Nanobody candidates against a mussel transglutaminase C-terminal domain

The chemical problem here is a surface of mixed character. Acidic and basic side chains sit close together on the target, with a few greasy and small polar residues among them, so a binder has to place positive charge, negative charge and hydrophobic bulk each in its proper spot. The target is the transglutaminase C-terminal domain-containing protein from Mytilus, a mussel. The binder is a nanobody, a single antibody domain that makes contact through three loops (CDR1, CDR2 and CDR3) and part of its framework. Every structure and every binding outcome described here is computed; none has been measured.

Target sequence: MYYTGVPAKRVKSLAIDNEKIAANKSKELSLKVTFDEYYSKLVDQCHMKMSCMCTILETKHTYVDQDTFRLIKPELKIKAPAAGKVGEKIKAEVSFTNPLPCALTSSELTVEGTGLTKNQVIPQTIVPSNQTFMTTVEILPTKAGLRELIVSFNSKELEMVDGSCEIKISE
Starting nanobody sequence: QVQLVESGGGLVQAGGSLRLSCAASGSISSFKQMGWYRQAPGKQRELVAAIDNNGDIYYADSVKGRFTLSRDNAKNTVYLQMNSLKPEDTAVYYCNVLDRRQYWGQGTQVTVSS

A model of the two together, with the target as the first chain:
Amino acid sequence: MYYTGVPAKRVKSLAIDNEKIAANKSKELSLKVTFDEYYSKLVDQCHMKMSCMCTILETKHTYVDQDTFRLIKPELKIKAPAAGKVGEKIKAEVSFTNPLPCALTSSELTVEGTGLTKNQVIPQTIVPSNQTFMTTVEILPTKAGLRELIVSFNSKELEMVDGSCEIKISE
Amino acid sequence: QVQLVESGGGLVQAGGSLRLSCAASGSISSFKQMGWYRQAPGKQRELVAAIDNNGDIYYADSVKGRFTLSRDNAKNTVYLQMNSLKPEDTAVYYCNVLDRRQYWGQGTQVTVSS
């Protein structure tokens, strides 16, 4: 489990009493967690743990199981040339679709890459629910070699939508 | 998977020094970049220093001349020596590794009192 130094918090619990399961049968129980229930409690990288405790009343045995999973964040897609030259501008198109039922506000795009670009922090407009964010960024390489373009979209509602791509810079 | 563990944070007076360490598990020789980001309360995470597989090192303008990034391949560890610390350097510092994707440590708090 990963987090930004903030302790993980319980999102939701479900308790069910007096369920009956016939021999050699199974029963499916559902725990639904809505966006409003989990959004403010997400830790870094959106890892989640689900724990289940079951007590068989007839035998008084208690069984505990756990599973971990990650909520899926979109990957920031980058379309850029595979090659470029020192001193020549490169345009890269970046995009992702807002998966949340709310708009993304206070949005910024960070553009990084050693020898490939100066660090840029570019304010962005609101990204409505389920809409595709798309923009073009310009970079100006200063060093030859195999360079990495690293781009991150951050907003108040959704952080660290990241992408990277490799660009070979000649000269 | 790559796991990253930061250490060396703490409380220090302005003008003081701290050395952050990040130990990586997994195949560190395949990393495209290793470095440090920081995030102050209410602010976005920002790149502080990074070294790429070409051996080139980036420093943010705000830390140039005060911070030194180094790497010990034998220990799979990257270090950030932070000298002449200022209250503005107060943040959670995160180790970062770029391979096919970015991997992050849990963060270590650095607090610089005036």
């Amino acid at each position: 489990m990963y987090y930004t130094g903030v302790p993980a918090k319980r999102v939701k619990s479900l308790a069910i009493d007096n369920e009956k399961i016939a021999a050699n049968k199974s029963k499916e129980l559902s725990l639904k967690v809505t966006f409003d229930e989990y959004y403010s409690k997400l830790v870094d990288q959106c890892h989640m743990k689900m724990s289940c405790m079951c007590t068989i009343l007839e035998t008084k045995h208690t069984y505990v199981d756990q599973d971990t999973f990650r909520l899926i964040k979109p990957e920031l897609k980058i379309k850029a040339p595979a090659a470029g030259k020192v001193g020549e501008k490169i345009k890269a198109e970046v995009s992702f679709t807002n998966p949340l039922p709310c708009a993304l506000t206070s949005s910024e795009l960070t553009v990084e890459g050693t020898g490939l670009t100066k660090n840029q922090v570019i304010p962005q407009t609101i990204v409505p629910s389920n809409q595709t964010f798309m923009t073009t960024v310009e970079i100006l390489p200063t060093k030859a070699g195999l360079r990495e373009l690293i781009v991150s979209f951050n907003s108040k509602e959704l952080e660290m939508v990241d992408g990277s791509c490799e660009i070979k810079i000649s000269e | 998977q790559v796991q990253l563990v930061e250490s060396g944070g703490g409380l220090v007076q302005a003008g003081g020094s701290l050395r952050l360490s990040c130990a990586a598990s997994g195949s560190i020789s395949s990393f495209k970049q290793m470095g440090w980001y920081r995030q102050a309360p209410g602010k976005q995470r920002e790149l502080v220093a990074a070294i790429d597989n070409n051996g080139d090192i980036y420093y943010a303008d705000s830390v140039k001349g005060r911070f030194t990034l180094s790497r010990d391949n034998a220990k799979n560890t990257v270090y950030l020596q932070m000298n002449s610390l200022k209250p503005e350097d107060t943040a959670v510092y995160y180790c970062n590794v770029l391979d096919r994707r970015q991997y992050w440590g849990q963060g270590t708090q650095v607090t610089v009192s005036s």

Binder residues are numbered sequentially along the chain, not by an antibody scheme. In the starting model, binder Lys32 in CDR1 pairs with target Glu148 and Glu166. In CDR2, binder Asp52 and Asp56 face target Arg147, and Asp56 also reaches Lys143. Binder Leu98 in CDR3 lies against target Glu148, Ile150 and Ser164. Framework residues Tyr37 and Leu47 rest on target Glu112, Gln44 on Glu108 and Asn154, and Arg45 on Met160. This design is the first current lead.

The first candidate carries the mutations K32A and Y58F. Lys32 makes the salt bridges to target Glu148 and Glu166; Tyr58, in CDR2, packs against Thr114 and Asn119 and hydrogen-bonds to Asn119. If K32A and Y58F are tested together, they should come out far behind the current lead, which stays. The model finds no reliable placement for this binder. A likely reason is that alanine has no charge to offer the two glutamates.

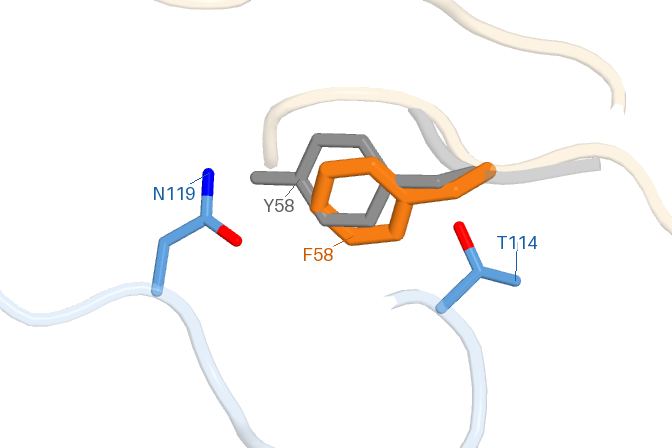
Y58F modelled onto the earlier pose, with the old side chain in gray, the new one in orange and target Thr114 and Asn119 in blue. Dashes in these pictures mark polar contacts in a single prediction; the text goes by what most predictions agree on, which may be fewer bonds.

The next candidate combines N54D and L98I. Asn54 in CDR2 hydrogen-bonds to the backbone of target Leu146 and packs on Arg147, while Leu98 covers Glu148, Ile150 and Ser164. Once N54D and L98I are made, the interaction with the target is predicted to be severely undermined, and the current lead is kept. No dependable pose emerges. The contacts don't explain this, since an added acid near Arg147 might have been expected to help and isoleucine is as greasy as leucine.

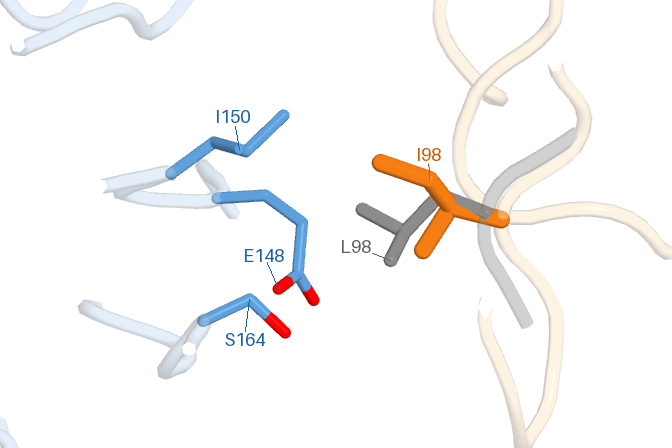
L98I modelled onto the earlier pose, beside target Glu148, Ile150 and Ser164.

Three CDR2 mutations come next: N53S, N54Y and D56G. Asn53 has no steady partner on the target, Asn54 holds the Leu146 backbone and Arg147, and Asp56 forms salt bridges with Lys143 and Arg147. With all three applied, binding to the target is presumably much reduced, so the current lead remains. Again the modelled binder has no trustworthy position. Glycine has no side chain, so the loss of the Asp56 charge beside two basic residues may well contribute.

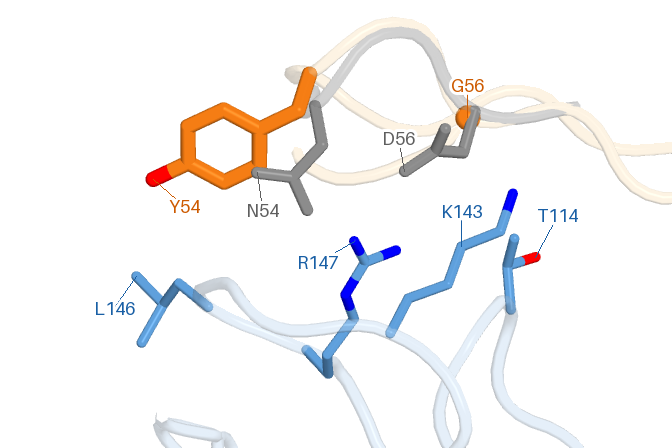
D56G and N54Y modelled onto the earlier pose, near target Thr114, Lys143, Leu146 and Arg147.

This candidate pairs N54Q with Y58S, changing the residue that holds the Leu146 backbone and the tyrosine that lies on Thr114 and Asn119. Log entry for N54Q with Y58S: binder likely tighter than the current lead. It becomes the new current lead. Gln54 keeps the hydrogen bond to the Leu146 backbone, and Ser58 packs on and hydrogen-bonds to Thr114. The pose shifts, and Lys32 no longer packs on Glu148, though its salt bridges remain. Perhaps the small, polar serine suits Thr114 better than a bulky ring, but the two mutations aren't separated.

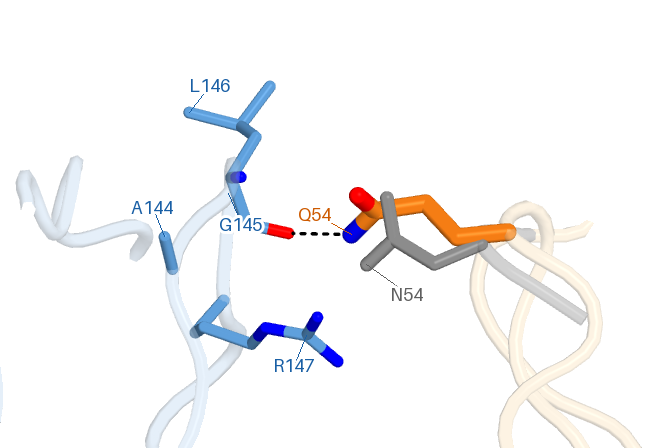
N54Q beside target Ala144, Gly145, Leu146 and Arg147.

From this lead, S58D and L98F are made together. Ser58 contacts Thr114, and Leu98 now packs on Glu148 and Ile150. If S58D and L98F are tested, the pair should come out far behind the current lead, which is retained. Asp58 still packs on Thr114 and adds a salt bridge with Lys143 and a hydrogen bond to the Gly115 backbone; Phe98 packs on Ile150 and Ser164. Framework Trp104 loses its packing on Met160 as the pose shifts. The contacts, several of them new, don't account for so large a predicted loss.

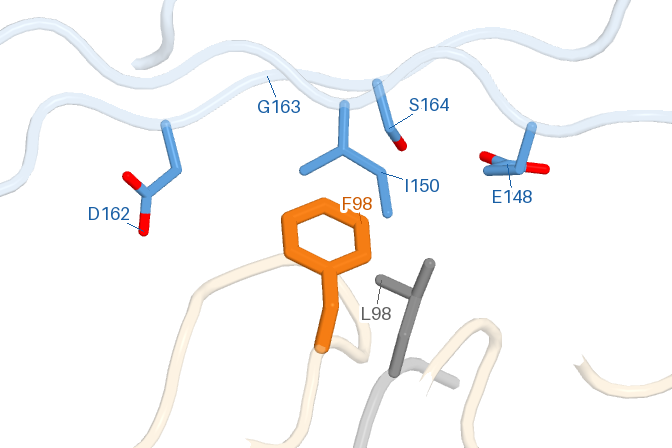
L98F beside target Glu148, Ile150, Asp162, Gly163 and Ser164.

The next set is D56E, S58N and L98R. Asp56 bridges Lys143 and Arg147, Ser58 sits on Thr114, and Leu98 covers Glu148 and Ile150. Once these are made, the interaction with the target is, by prediction, badly undermined, and the current lead holds its place. Glu56 only packs on Lys143, with neither salt bridge left. Asn58 packs on Thr114 and hydrogen-bonds to Asn119, Arg98 packs on Ile150 alone, and Gln102 gains a hydrogen bond to Asp162. The missing charge pairs at position 56 are a plausible cause.

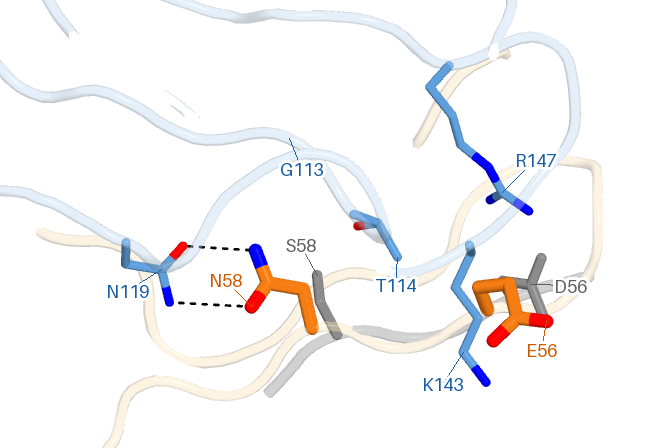
D56E and S58N near target Gly113, Thr114, Asn119, Lys143 and Arg147.

Now D52E, S58G and L98I go in together. Asp52 forms a salt bridge with Arg147, Ser58 both packs on and hydrogen-bonds to Thr114, and Leu98 rests on Glu148 and Ile150. With these mutations applied, binding to the target is presumably much reduced; the current lead stays. The model can't settle the binder on the surface. Glycine at 58 has no side chain with which to hold Thr114, which may be part of the trouble.

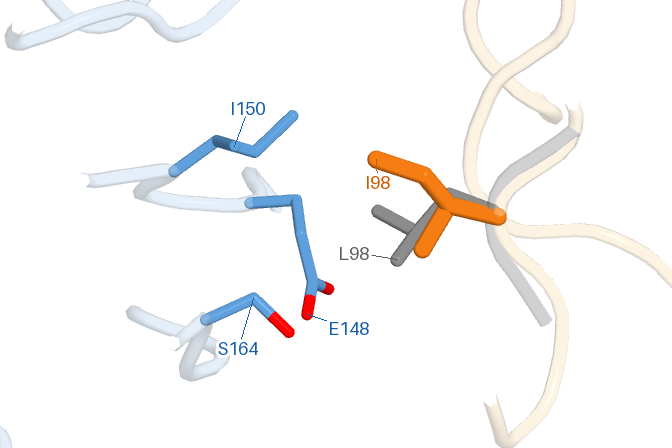
L98I modelled onto the earlier pose, beside target Glu148, Ile150 and Ser164.

Another candidate joins K32D, L98I and R101M. Lys32 pairs with Glu148 and Glu166, Leu98 packs on Glu148 and Ile150, and Arg101 in CDR3 sits close to target Arg70, a like charge. Log entry for K32D, L98I and R101M: binder likely much looser than the current lead, which is unchanged. No firm pose is found. The likeliest reason is charge reversal at position 32, where an aspartate would face two glutamates.

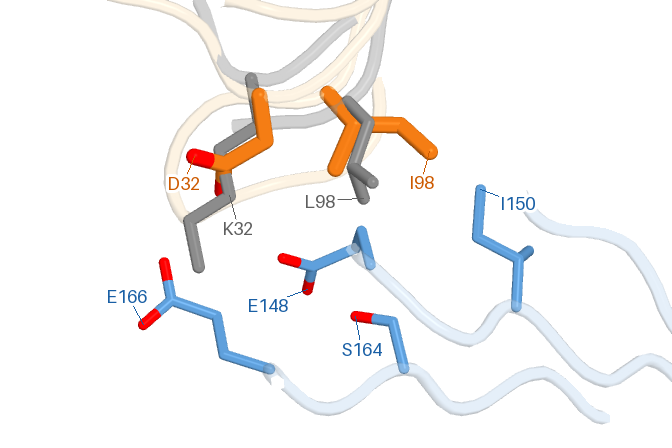
L98I and K32D modelled onto the earlier pose, near target Glu148, Ile150, Ser164 and Glu166.

D56N and S58R follow. Asp56 is the acid between Lys143 and Arg147, and Ser58 is the small residue on Thr114. If D56N and S58R are tested, they should come out far behind the current lead, so it is kept. The predicted binding arrangement is lost. Asparagine is close to aspartate in size but carries no charge, so it can't form salt bridges with the two basic residues.

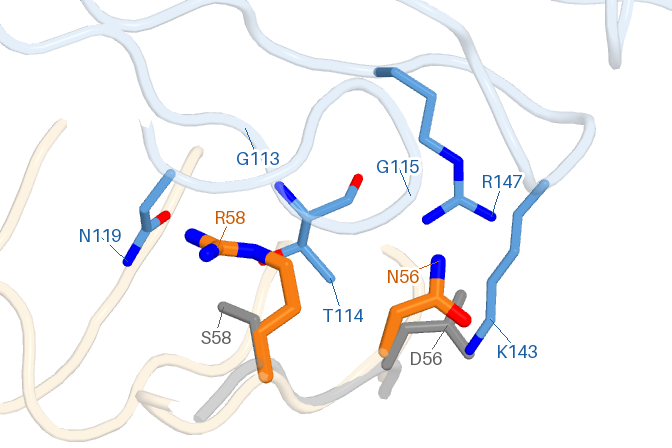
S58R and D56N modelled onto the earlier pose, near target Gly113, Thr114, Gly115, Asn119, Lys143 and Arg147.

The next candidate makes three CDR2 mutations: D52I, Q54N and I57T. Asp52 forms a salt bridge with Arg147, Gln54 hydrogen-bonds to the Leu146 backbone, and Ile57 only grazes Thr114. Once they are made, the interaction with the target is predicted to be strengthened, and this becomes the current lead. Ile52 packs on Thr114, Asn54 has only a faint touch on Arg147, and Thr57 still grazes Thr114. Lys32 packs on Glu148 again, while Asp56 keeps Arg147 but loses Lys143. Greasy contact from Ile52 may help, though several polar contacts disappear and the gain can't be assigned to one mutation.

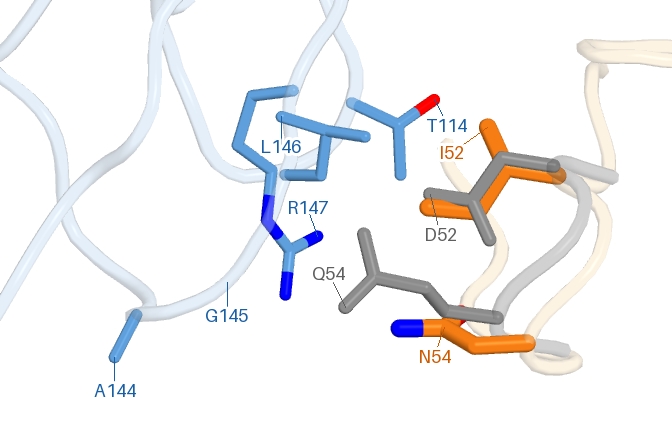
D52I and Q54N beside target Thr114, Ala144, Gly145, Leu146 and Arg147.

T57K and R101K are tried on this new lead. Thr57 grazes Thr114, and Arg101 sits near the like-charged Arg70. With T57K and R101K applied, binding to the target is presumably maintained at about the same level, and the current lead is not replaced. Lys57 still only grazes Thr114, and Lys101 has no steady partner, although the pose shifts. Neither position held a strong contact to begin with, which fits the small effect.

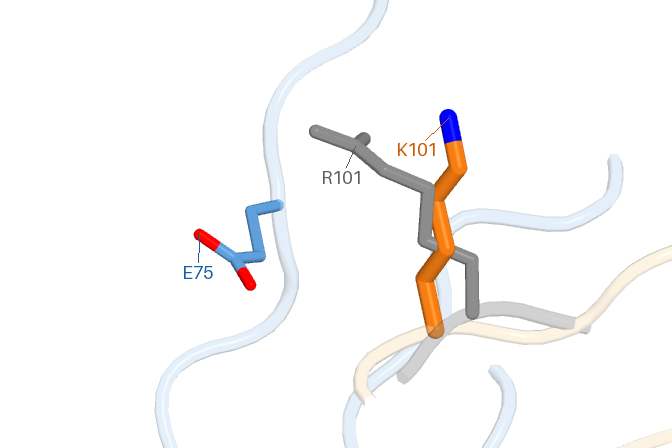
R101K near target Glu75.

T57I and S58Y come next, restoring the starting residues at both positions. Thr57 has its slight touch on Thr114, and Ser58 packs on and hydrogen-bonds to the same residue. Log entry for T57I with S58Y: binder likely much looser than the current lead, which stays. The binder takes a different pose, with Tyr58 packed on Ala103, Thr105 and Ile126 and Ile57 without a steady contact. The large aromatic ring may favor that greasier patch over Thr114.

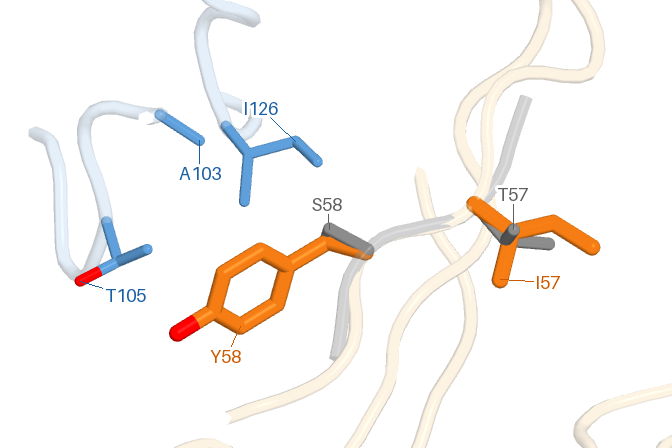
S58Y and T57I in the new pose, with the old binder laid onto it and target Ala103, Thr105 and Ile126 shown.

This candidate holds T57D, S58A and L98V. Thr57 and Ser58 both meet Thr114, the serine far more firmly, and Leu98 packs on Glu148 and Ile150. If T57D, S58A and L98V are tested, they should come out far behind the current lead, which remains. There is no convincing pose. Alanine can't replace the serine's side-chain hydrogen bond, a possible contributor among three changes.

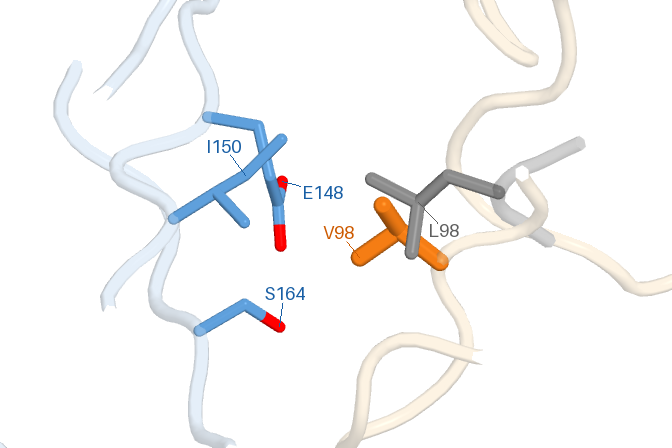
L98V beside target Glu148, Ile150 and Ser164.

K32N, L98N and Q102N are combined next. Lys32 packs on and pairs with Glu148, Leu98 covers Glu148 and Ile150, and Gln102 lightly touches Ile150 and Asp162. Once these are made, the interaction with the target is, in the model, severely undermined; the current lead is unchanged. The binder's placement can't be resolved. Asparagine at 32 is polar but uncharged, so the salt bridge to Glu148 is no longer available.

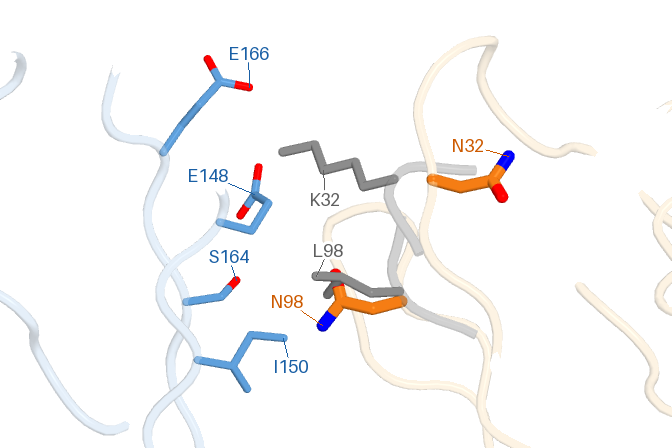
L98N and K32N modelled onto the earlier pose, near target Glu148, Ile150, Ser164 and Glu166.

Q33H, A50V and D56N form another set. Gln33 brushes Thr114 and Ile150, Ala50 brushes Thr114, and Asp56 holds its salt bridge with Arg147. With Q33H, A50V and D56N applied, binding to the target is presumably much reduced, and the current lead is kept. The modelled complex has no clear arrangement. Loss of the negative charge facing Arg147 is the simplest suspect.

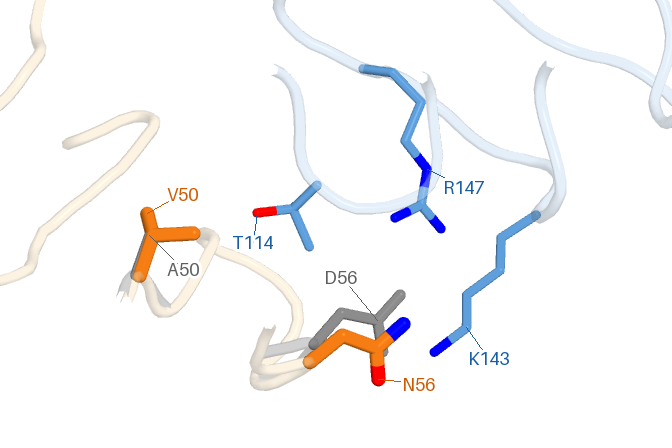
D56N and A50V modelled onto the earlier pose, near target Thr114, Lys143 and Arg147.

The next candidate has K32H, L98V and R101K. Lys32 pairs with Glu148, Leu98 lies on Glu148 and Ile150, and Arg101 is near Arg70. Log entry for K32H, L98V and R101K: binder likely much looser than the current lead, which stands. The model gives no pose worth trusting. Histidine is mostly uncharged at neutral pH, so it may be a weaker partner for the glutamate than lysine.

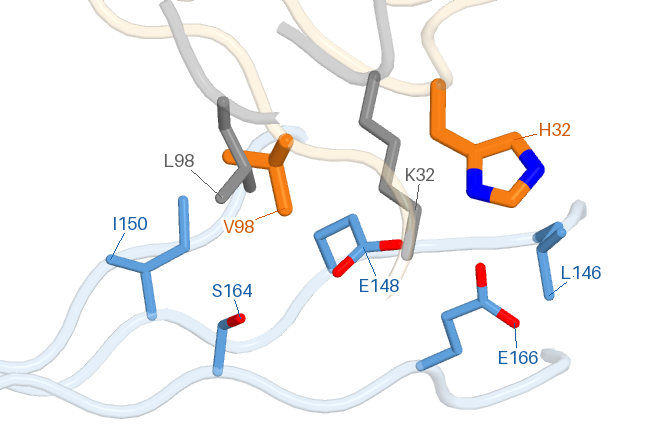
L98V and K32H near target Leu146, Glu148, Ile150, Ser164 and Glu166.

A50V, I52L and D56G are also made together. Ala50 brushes Thr114, Ile52 packs on it, and Asp56 bridges Arg147. If A50V, I52L and D56G are tested, they should come out far behind the current lead, which is retained. No stable placement is predicted. Glycine at 56 removes the acid that faces Arg147, a likely though unisolated cause.

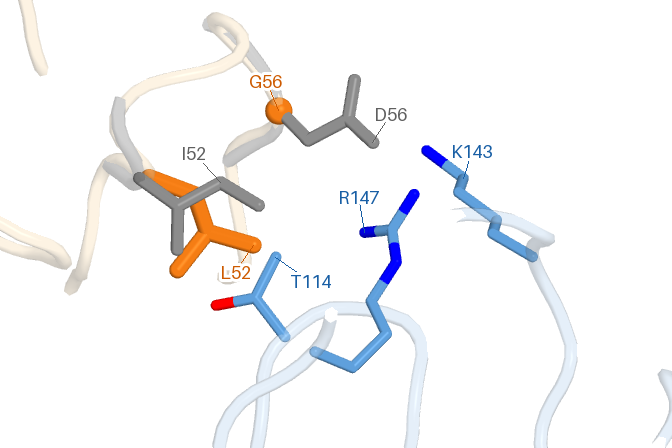
I52L and D56G modelled onto the earlier pose, near target Thr114, Lys143 and Arg147.

The best design overall is therefore the one that reached the lead with D52I, Q54N and I57T. Relative to the start, it differs by D52I, I57T and Y58S, since position 54 is asparagine again. Its predicted interface is held with only moderate confidence.

Final nanobody sequence: QVQLVESGGGLVQAGGSLRLSCAASGSISSFKQMGWYRQAPGKQRELVAAIINNGDTSYADSVKGRFTLSRDNAKNTVYLQMNSLKPEDTAVYYCNVLDRRQYWGQGTQVTVSS

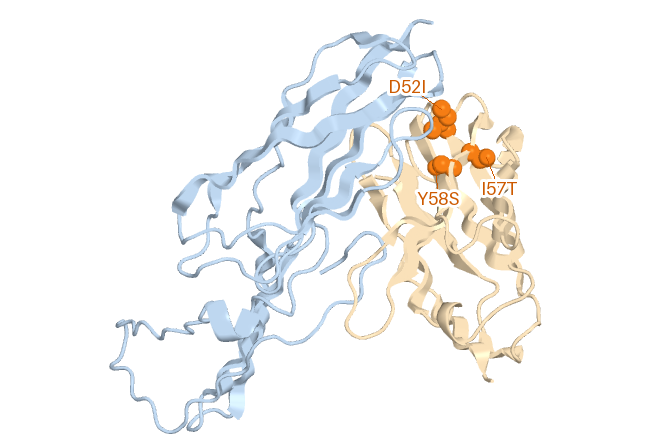
The whole final complex, with the target in pale blue, the binder in pale orange and the side chains that differ from the start as orange spheres.

What the predictions favor for this target is a charge-matched binder with a small CDR2 contact at Thr114. Position 32 wants lysine facing target Glu148: every set that replaced it with a neutral, acidic or histidine side chain was predicted to fare far worse. Position 56 wants aspartate facing Arg147; glycine, asparagine and even the longer acid glutamate all appear in losing sets. Position 98 is best left as leucine against Glu148 and Ile150, since no set with another residue there held up, including those with other greasy ones. These positions were never changed alone, so the lessons are strong suspicions, not proofs.

Near Thr114, serine at 58 and isoleucine at 52 belong to the best design, and replacing either is best avoided, again with the doubt that comes from combined changes. Position 54 accepts asparagine or glutamine, while position 57 accepts isoleucine, threonine or lysine in at least one good setting. Position 101 appears to tolerate lysine in place of arginine. The framework contacts to Glu112, Asn154 and Met160 were never mutated, so they are sensible to keep but remain untested.